# Nanobody design against a Nitrospirota glutaredoxin family protein

The target was a glutaredoxin family protein from Nitrospirota, or possibly one domain of it.

Target sequence: MITITFYAKDGCWFCDMVEETMNGYQEKYGLEITKIDISTDEDLYDLYRFDIPVLEFEDGTTLHGRIKKQDLLAAISRNMKG

Starting nanobody (VHH): QVQLVESGGGLVQAGDSLRVSCAGSGFFSELRLLGWFRQAPGKEREFVASITKGGGTNYADSVRGRFTISRDNAESMMYLQMNSLKPEDTAVYYCAASKYPAVYYDREGQYKYWGQGTQVTVSS

The two are predicted to dock like this:
Amino acid sequence: MITITFYAKDGCWFCDMVEETMNGYQEKYGLEITKIDISTDEDLYDLYRFDIPVLEFEDGTTLHGRIKKQDLLAAISRNMKG
Amino acid sequence: QVQLVESGGGLVQAGDSLRVSCAGSGFFSELRLLGWFRQAPGKEREFVASITKGGGTNYADSVRGRFTISRDNAESMMYLQMNSLKPEDTAVYYCAASKYPAVYYDREGQYKYWGQGTQVTVSS
Repeated sequence: MITITFYAKDGCWFCDMVEETMNGYQEKYGLEITKIDISTDEDLYDLYRFDIPVLEFEDGTTLHGRIKKQDLLAAISRNMKG
Repeated sequence: QVQLVESGGGLVQAGDSLRVSCAGSGFFSELRLLGWFRQAPGKEREFVASITKGGGTNYADSVRGRFTISRDNAESMMYLQMNSLKPEDTAVYYCAASKYPAVYYDREGQYKYWGQGTQVTVSS
């Protein structure tokens, strides 16, 4: 199981795209995705509003913005090795 | 709600080692990112090092190989071990933290909590 925290908001096109991609890989790689709406927390919104979507992996690294499939798969692979 | 207090600064000679510490309160163990910044007289504050909750580290090129960042979540402490100190390392050192993971670990805007700073002076 690979845990990904997904920071997003409504109306974010890149957020929708990466969510679709992650859902497509969810069973194959055992992804546990927790979606967080950044508009619910003033500090979170201020931090990420220009950088969403933000994906947080268990190793503490992130991907953000227009996330390419190859970068997503590389981050998944890195976190499978433990 | 998180308070950070630096300690361990002082006057040392070039080539010496020094460890500065950052004591945290509140939700310290939940902090996704901790970092050290420094500000030399007349200069902009600059990134030194960062450490994630998972232990991943990053360093400014000017300190890589000489400085080591670490954290002890059980004791709510972060440390910066500074070896082979140079006069150019003279600065006020600030600990900083974010509740959330960094998009840009080397930018001040990623860190919402800051300590007051501790002075490190390296004599030639």

Residues are numbered sequentially along each chain, not by an antibody scheme. The target's site spanned helical residues (Asp43, Leu44, Leu47, Tyr48), strand residues (Tyr7, Val54, Glu56, Gly60, Thr61, Thr62, His64) and loop aspartates (Asp41, Asp51, Asp59).

All structures and effects on binding were computational predictions, not measurements. Each design was compared with the parent sequence, the best one up to that point.

## CDR3 and CDR1 against the helix and strands

Y100F/P101M/Y104W was computed to be strongly unfavorable. In the parent, the binder's Tyr100 lay against target Leu44 and Leu47, and its Tyr104 grazed Asp51 and His64. Its Pro101 rested on Tyr7, Glu56 and Thr62 and made a backbone hydrogen bond to Tyr48. The mutant could not be placed reliably, and no single mutation could be blamed.

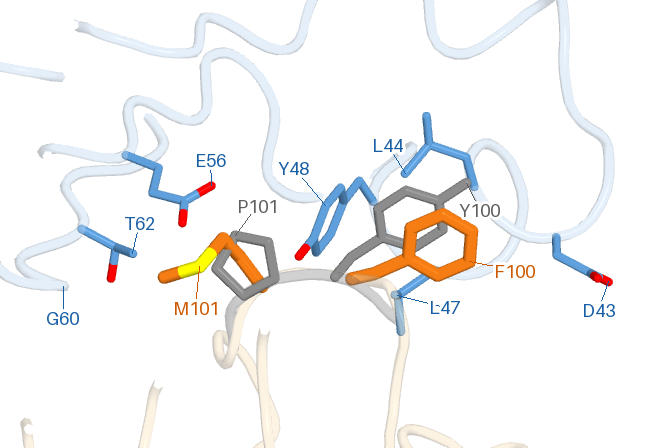
P101M and Y100F near target Leu44, Leu47, Tyr48 and Glu56, with old side chains gray, new ones orange and target residues blue. Dashes in these pictures mark polar contacts in a single prediction; a bond that most other predictions lack is treated as absent in the text.

P101K/V103R/Q110Y ranked far lower. The binder's Val103 had sat among target Tyr48, Asp51, Val54 and His64, while its Gln110 only brushed Leu47. No dependable binding mode remained. Long, charged side chains may have fitted poorly where proline and valine had packed, though their effects were not separated.

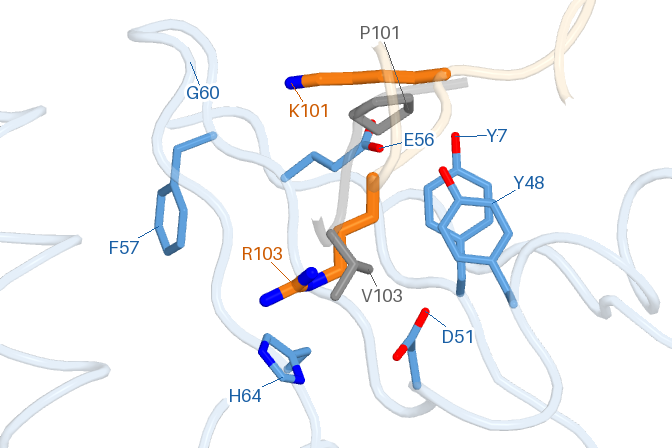
P101K and V103R with target Tyr7, Tyr48, Asp51, Glu56 and His64.

R32H, in CDR1, was expected to reduce affinity. The binder's Arg32 had packed against target Glu56 and formed a salt bridge with it. Histidine, shorter and mostly neutral, offered only a hydrogen bond, suggesting that the carboxylate was better served by a long, positive partner.

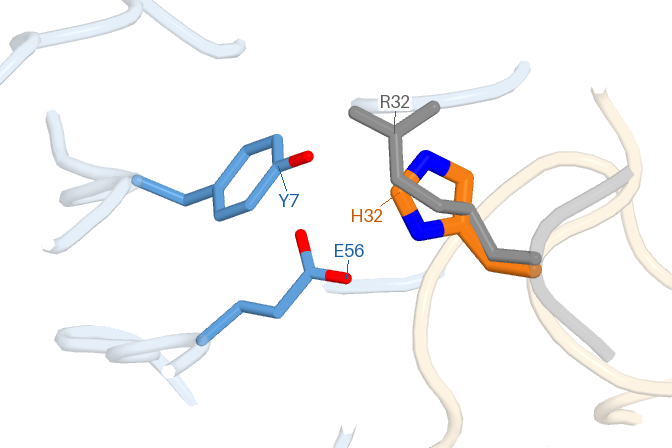
R32H beside target Tyr7 and Glu56.

The predicted effect of A102S was negative. The binder's Ala102 had only skimmed target Thr62, and serine was similarly loose against Thr62 and Tyr48. These faint contacts did not explain the loss.

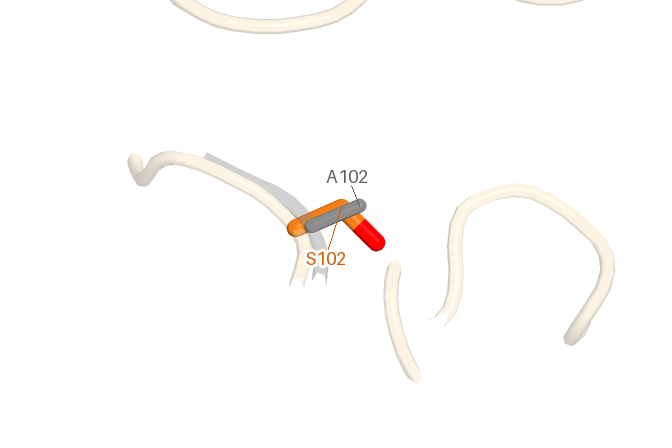
A102S, with no target residue close enough to be drawn.

With P101N, predicted affinity fell sharply. Where proline had packed on the target's strands and hydrogen-bonded to Tyr48, asparagine left the complex without a trustworthy pose. Proline's ring probably both supplied nonpolar surface and held the CDR3 backbone in shape.

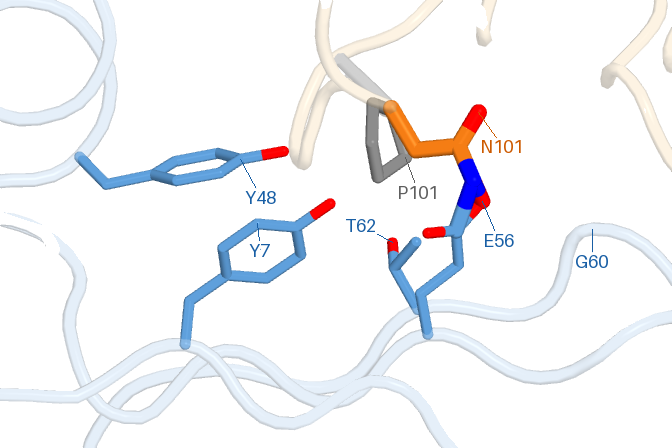
P101N among target Tyr7, Tyr48, Glu56 and Thr62.

Y100L was also computed to be highly unfavorable. The binder's tyrosine had covered target Leu44 and Leu47, but with leucine the docking became uncertain. Hydrophobicity alone seemed insufficient without tyrosine's broad ring or its hydroxyl.

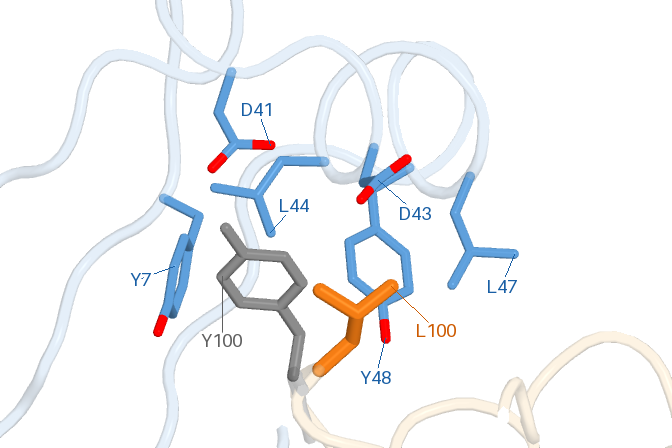
Y100L near target Asp41, Leu44, Leu47 and Tyr48.

## CDR2 at the strand edge, and the CDR3 flank

T52G/A102I/Y104D ranked much lower. The binder's Thr52 had leaned on target Gly60, whereas its Ala102 and Tyr104 had made only glancing contacts. The mutant had no well-defined placement. Lost packing at 52, added bulk at 102 or an acid near target Asp51 could each have contributed.

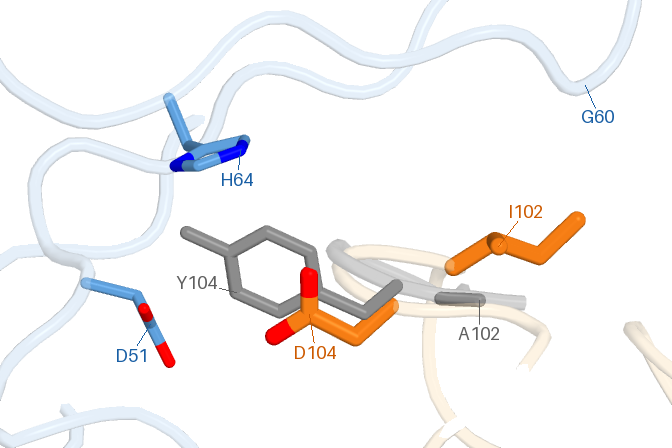
A102I and Y104D with target Asp51, Gly60 and His64.

G56I was expected to enhance affinity and became the parent sequence. The binder's Gly56 had made no lasting contact, but isoleucine reached target Asp59 and Thr61. This added packing from CDR2 apparently outweighed the loss of contact between the binder's Pro101 and target Tyr7.

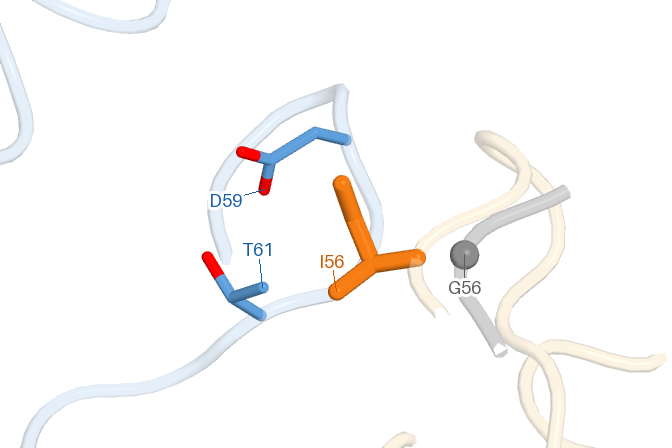
G56I alongside target Asp59 and Thr61.

The predicted effect of R32K/P101F/Y104L was strongly negative. It replaced the arginine paired with target Glu56, the proline resting on Glu56 and Thr62, and a tyrosine that now packed on and hydrogen-bonded to His64. No convincing complex emerged. Proline had been lost before with a similar outcome, so this said little about lysine at 32 or leucine at 104.

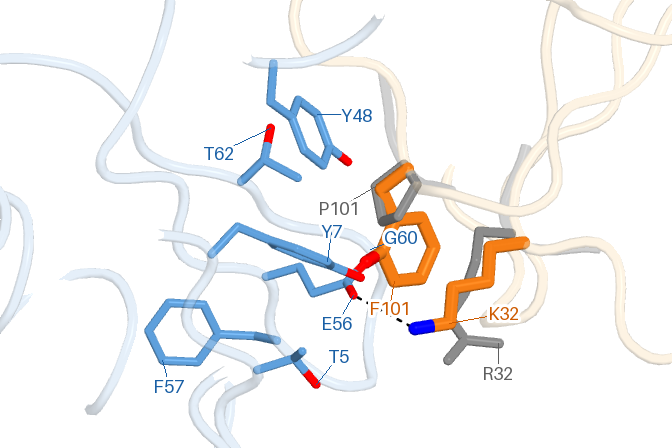
P101F and R32K near target Tyr7, Tyr48, Glu56 and Thr62.

## CDR3 around target Leu47 and Asp51

Q110R was computed to be unfavorable. Unlike the barely engaged glutamine, arginine packed on target Leu47 and formed a salt bridge with Asp51. The binder's Ile56 also gained contact with Gly60, and its Pro101 with Tyr7. However, its Thr52 lost a hydrogen bond to the Asp59 backbone, and its Tyr104 stopped packing on His64. Those losses may have cancelled more than the new contacts supplied.

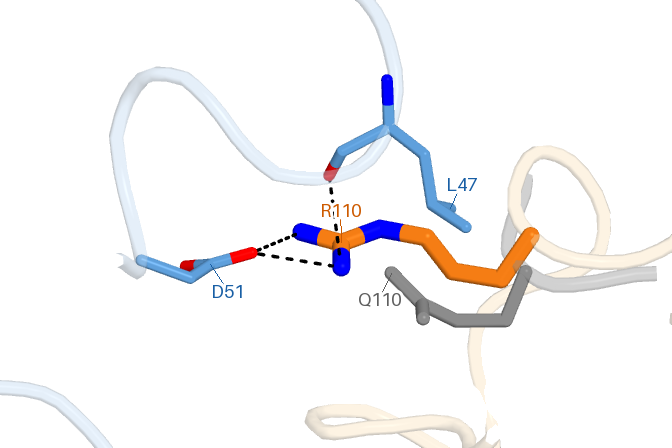
Q110R next to target Leu47 and Asp51.

Predicted affinity fell steeply with Y100R. Tyrosine's packing on target Leu44 and Leu47 gave way to an unresolved binding mode. Despite the aspartates nearby, a flexible cation served no better than leucine had, pointing again to a need for tyrosine's shape or hydroxyl.

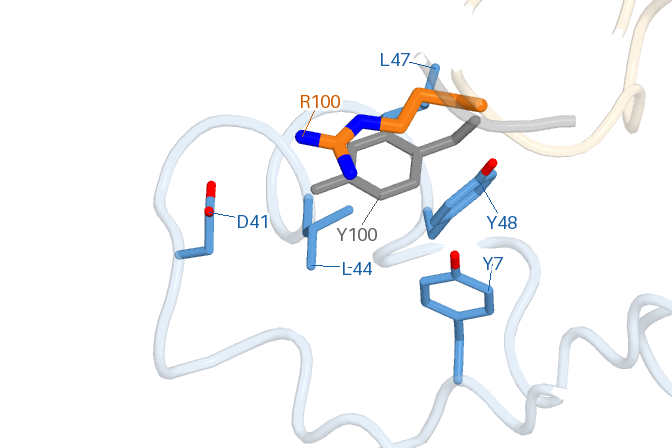
Y100R near target Asp41, Leu44, Leu47 and Tyr48.

L33E/V103L/Q110R ranked higher, and all three mutations were carried forward. Binder position 33 made no consistent contact before or after. Leu103 kept valine's contacts with target Tyr48, Asp51, Val54 and His64 and extended to Thr62. Arg110 again packed on Leu47 and paired with Asp51, now also hydrogen-bonding to the Leu47 backbone.

Elsewhere, the binder's Ile56 gained contact with target Gly60, its Thr52 loosened from Asp59 and Gly60, and its Ala102 lost a backbone hydrogen bond to Thr62. Since Q110R alone had ranked lower, its value may have depended on the accompanying mutations, neither of which was tested singly.

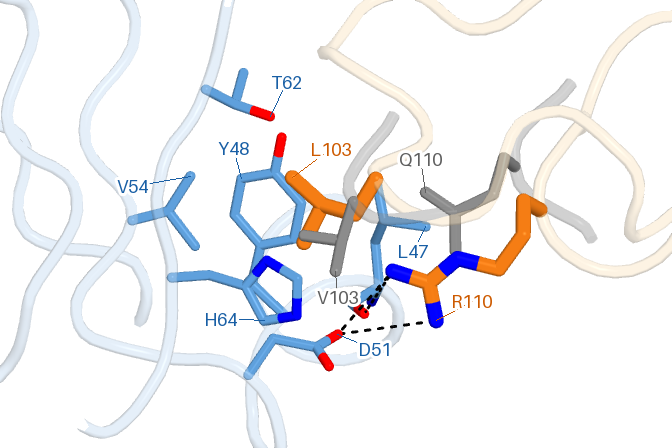
V103L and Q110R with target Leu47, Tyr48, Asp51, Val54, Thr62 and His64.

R107N was computed to be roughly neutral and was not kept. Neither side chain at this binder position engaged the target steadily, consistent with a place outside the interface.

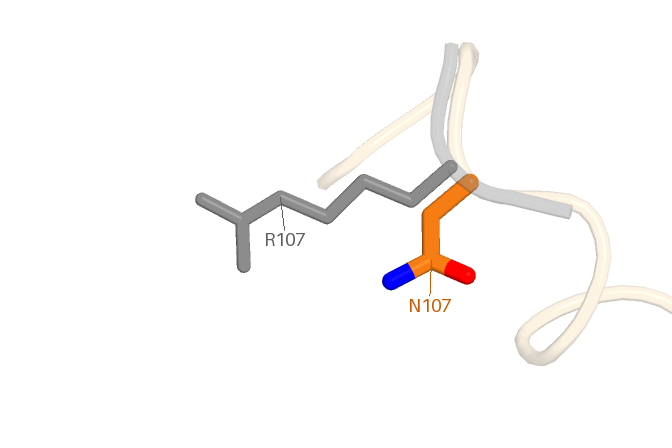
R107N, with no target residue near enough to be shown.

R110E was expected to reduce affinity. Glutamate gave up arginine's salt bridge to target Asp51 and hydrogen bond to the Leu47 backbone, and scarcely reached Leu47. The binder's Tyr104 switched its hydrogen bond from His64 to Asp51, and its Ile56 left Gly60. In this parent, arginine's polar contacts appeared to matter.

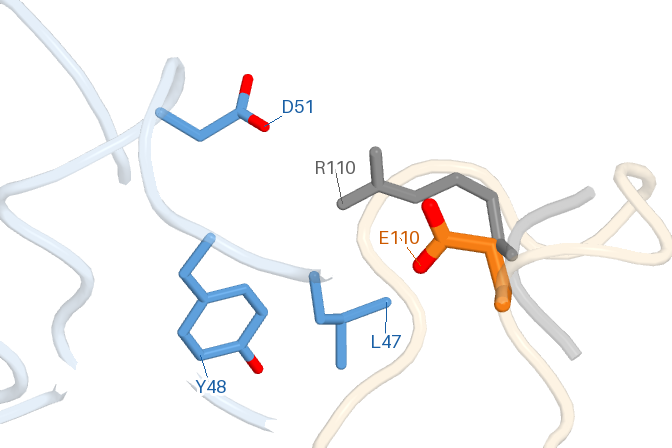
R110E near target Leu47, Tyr48 and Asp51.

## Contacts with the target backbone

The predicted effect of T52N was positive, and it joined the parent sequence. The binder's Thr52 had by then been only lightly touching target Asp59 and Gly60. Asparagine hydrogen-bonded to the Gly60 backbone, its longer amide side chain plausibly reaching a partner that threonine could not.

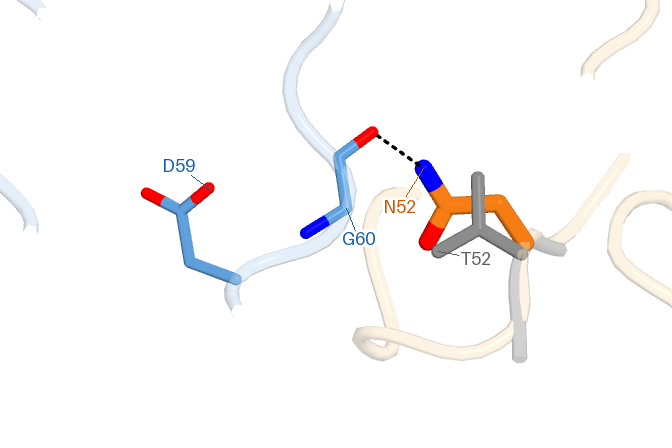
T52N beside target Asp59 and Gly60.

R110L was computed to be markedly unfavorable. Leucine still packed on target Leu47 but could make neither the backbone hydrogen bond nor the Asp51 salt bridge. The binder's Asn52 gained packing on Gly60, but its Tyr104 lost the hydrogen bond to His64 and its Lys112 a salt bridge to Asp43. With both glutamate and leucine ranking lower, the common cause was probably the loss of arginine's polar contacts.

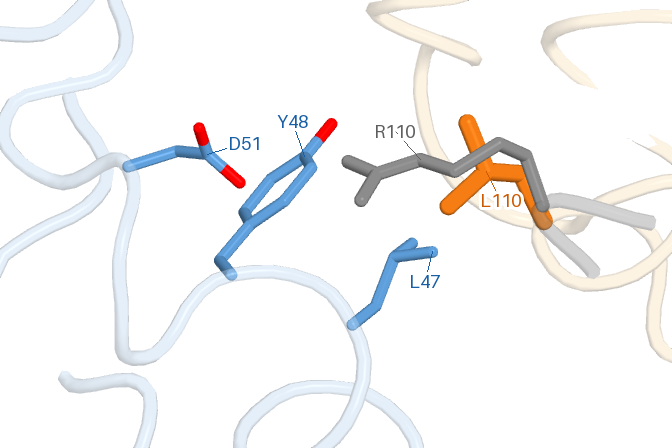
R110L near target Leu47, Tyr48 and Asp51.

## The interface as a whole

The best design carried L33E/T52N/G56I/V103L/Q110R. It ranked far higher than the start, and its interface was predicted with confidence.

Final sequence: QVQLVESGGGLVQAGDSLRVSCAGSGFFSELRELGWFRQAPGKEREFVASINKGGITNYADSVRGRFTISRDNAESMMYLQMNSLKPEDTAVYYCAASKYPALYYDREGRYKYWGQGTQVTVSS

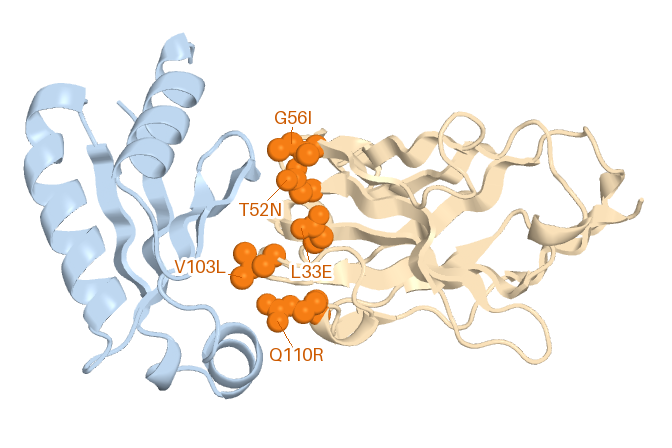
The final complex, with the target pale blue, the binder pale orange and side chains that differ from the start as orange spheres.

The predictions favored a CDR3 core of Tyr100 and Pro101. In the best design, the tyrosine packed on target Tyr7, Leu44, Leu47 and Tyr48 and hydrogen-bonded to Asp41. The proline rested on Glu56 and Thr62, with its backbone bonded to Tyr48. Beside them, binder position 103 suited an aliphatic side chain, and Tyr104 hydrogen-bonded to target His64, although neither position was varied alone.

Around that core, the predictions favored positive side chains facing target acids: Arg32 at Glu56 and, alongside Glu33 and Leu103, Arg110 at Asp51. The binder's Lys112 paired with Asp43 but was never varied. In CDR2, they favored asparagine at 52 for the target's Gly60 backbone and isoleucine at 56 against Gly60 and Thr61.

They argued most strongly against replacing Tyr100 or Pro101, since every design that did so ranked far lower. They also disfavored histidine at 32, serine at 102, and glutamate or leucine in place of Arg110.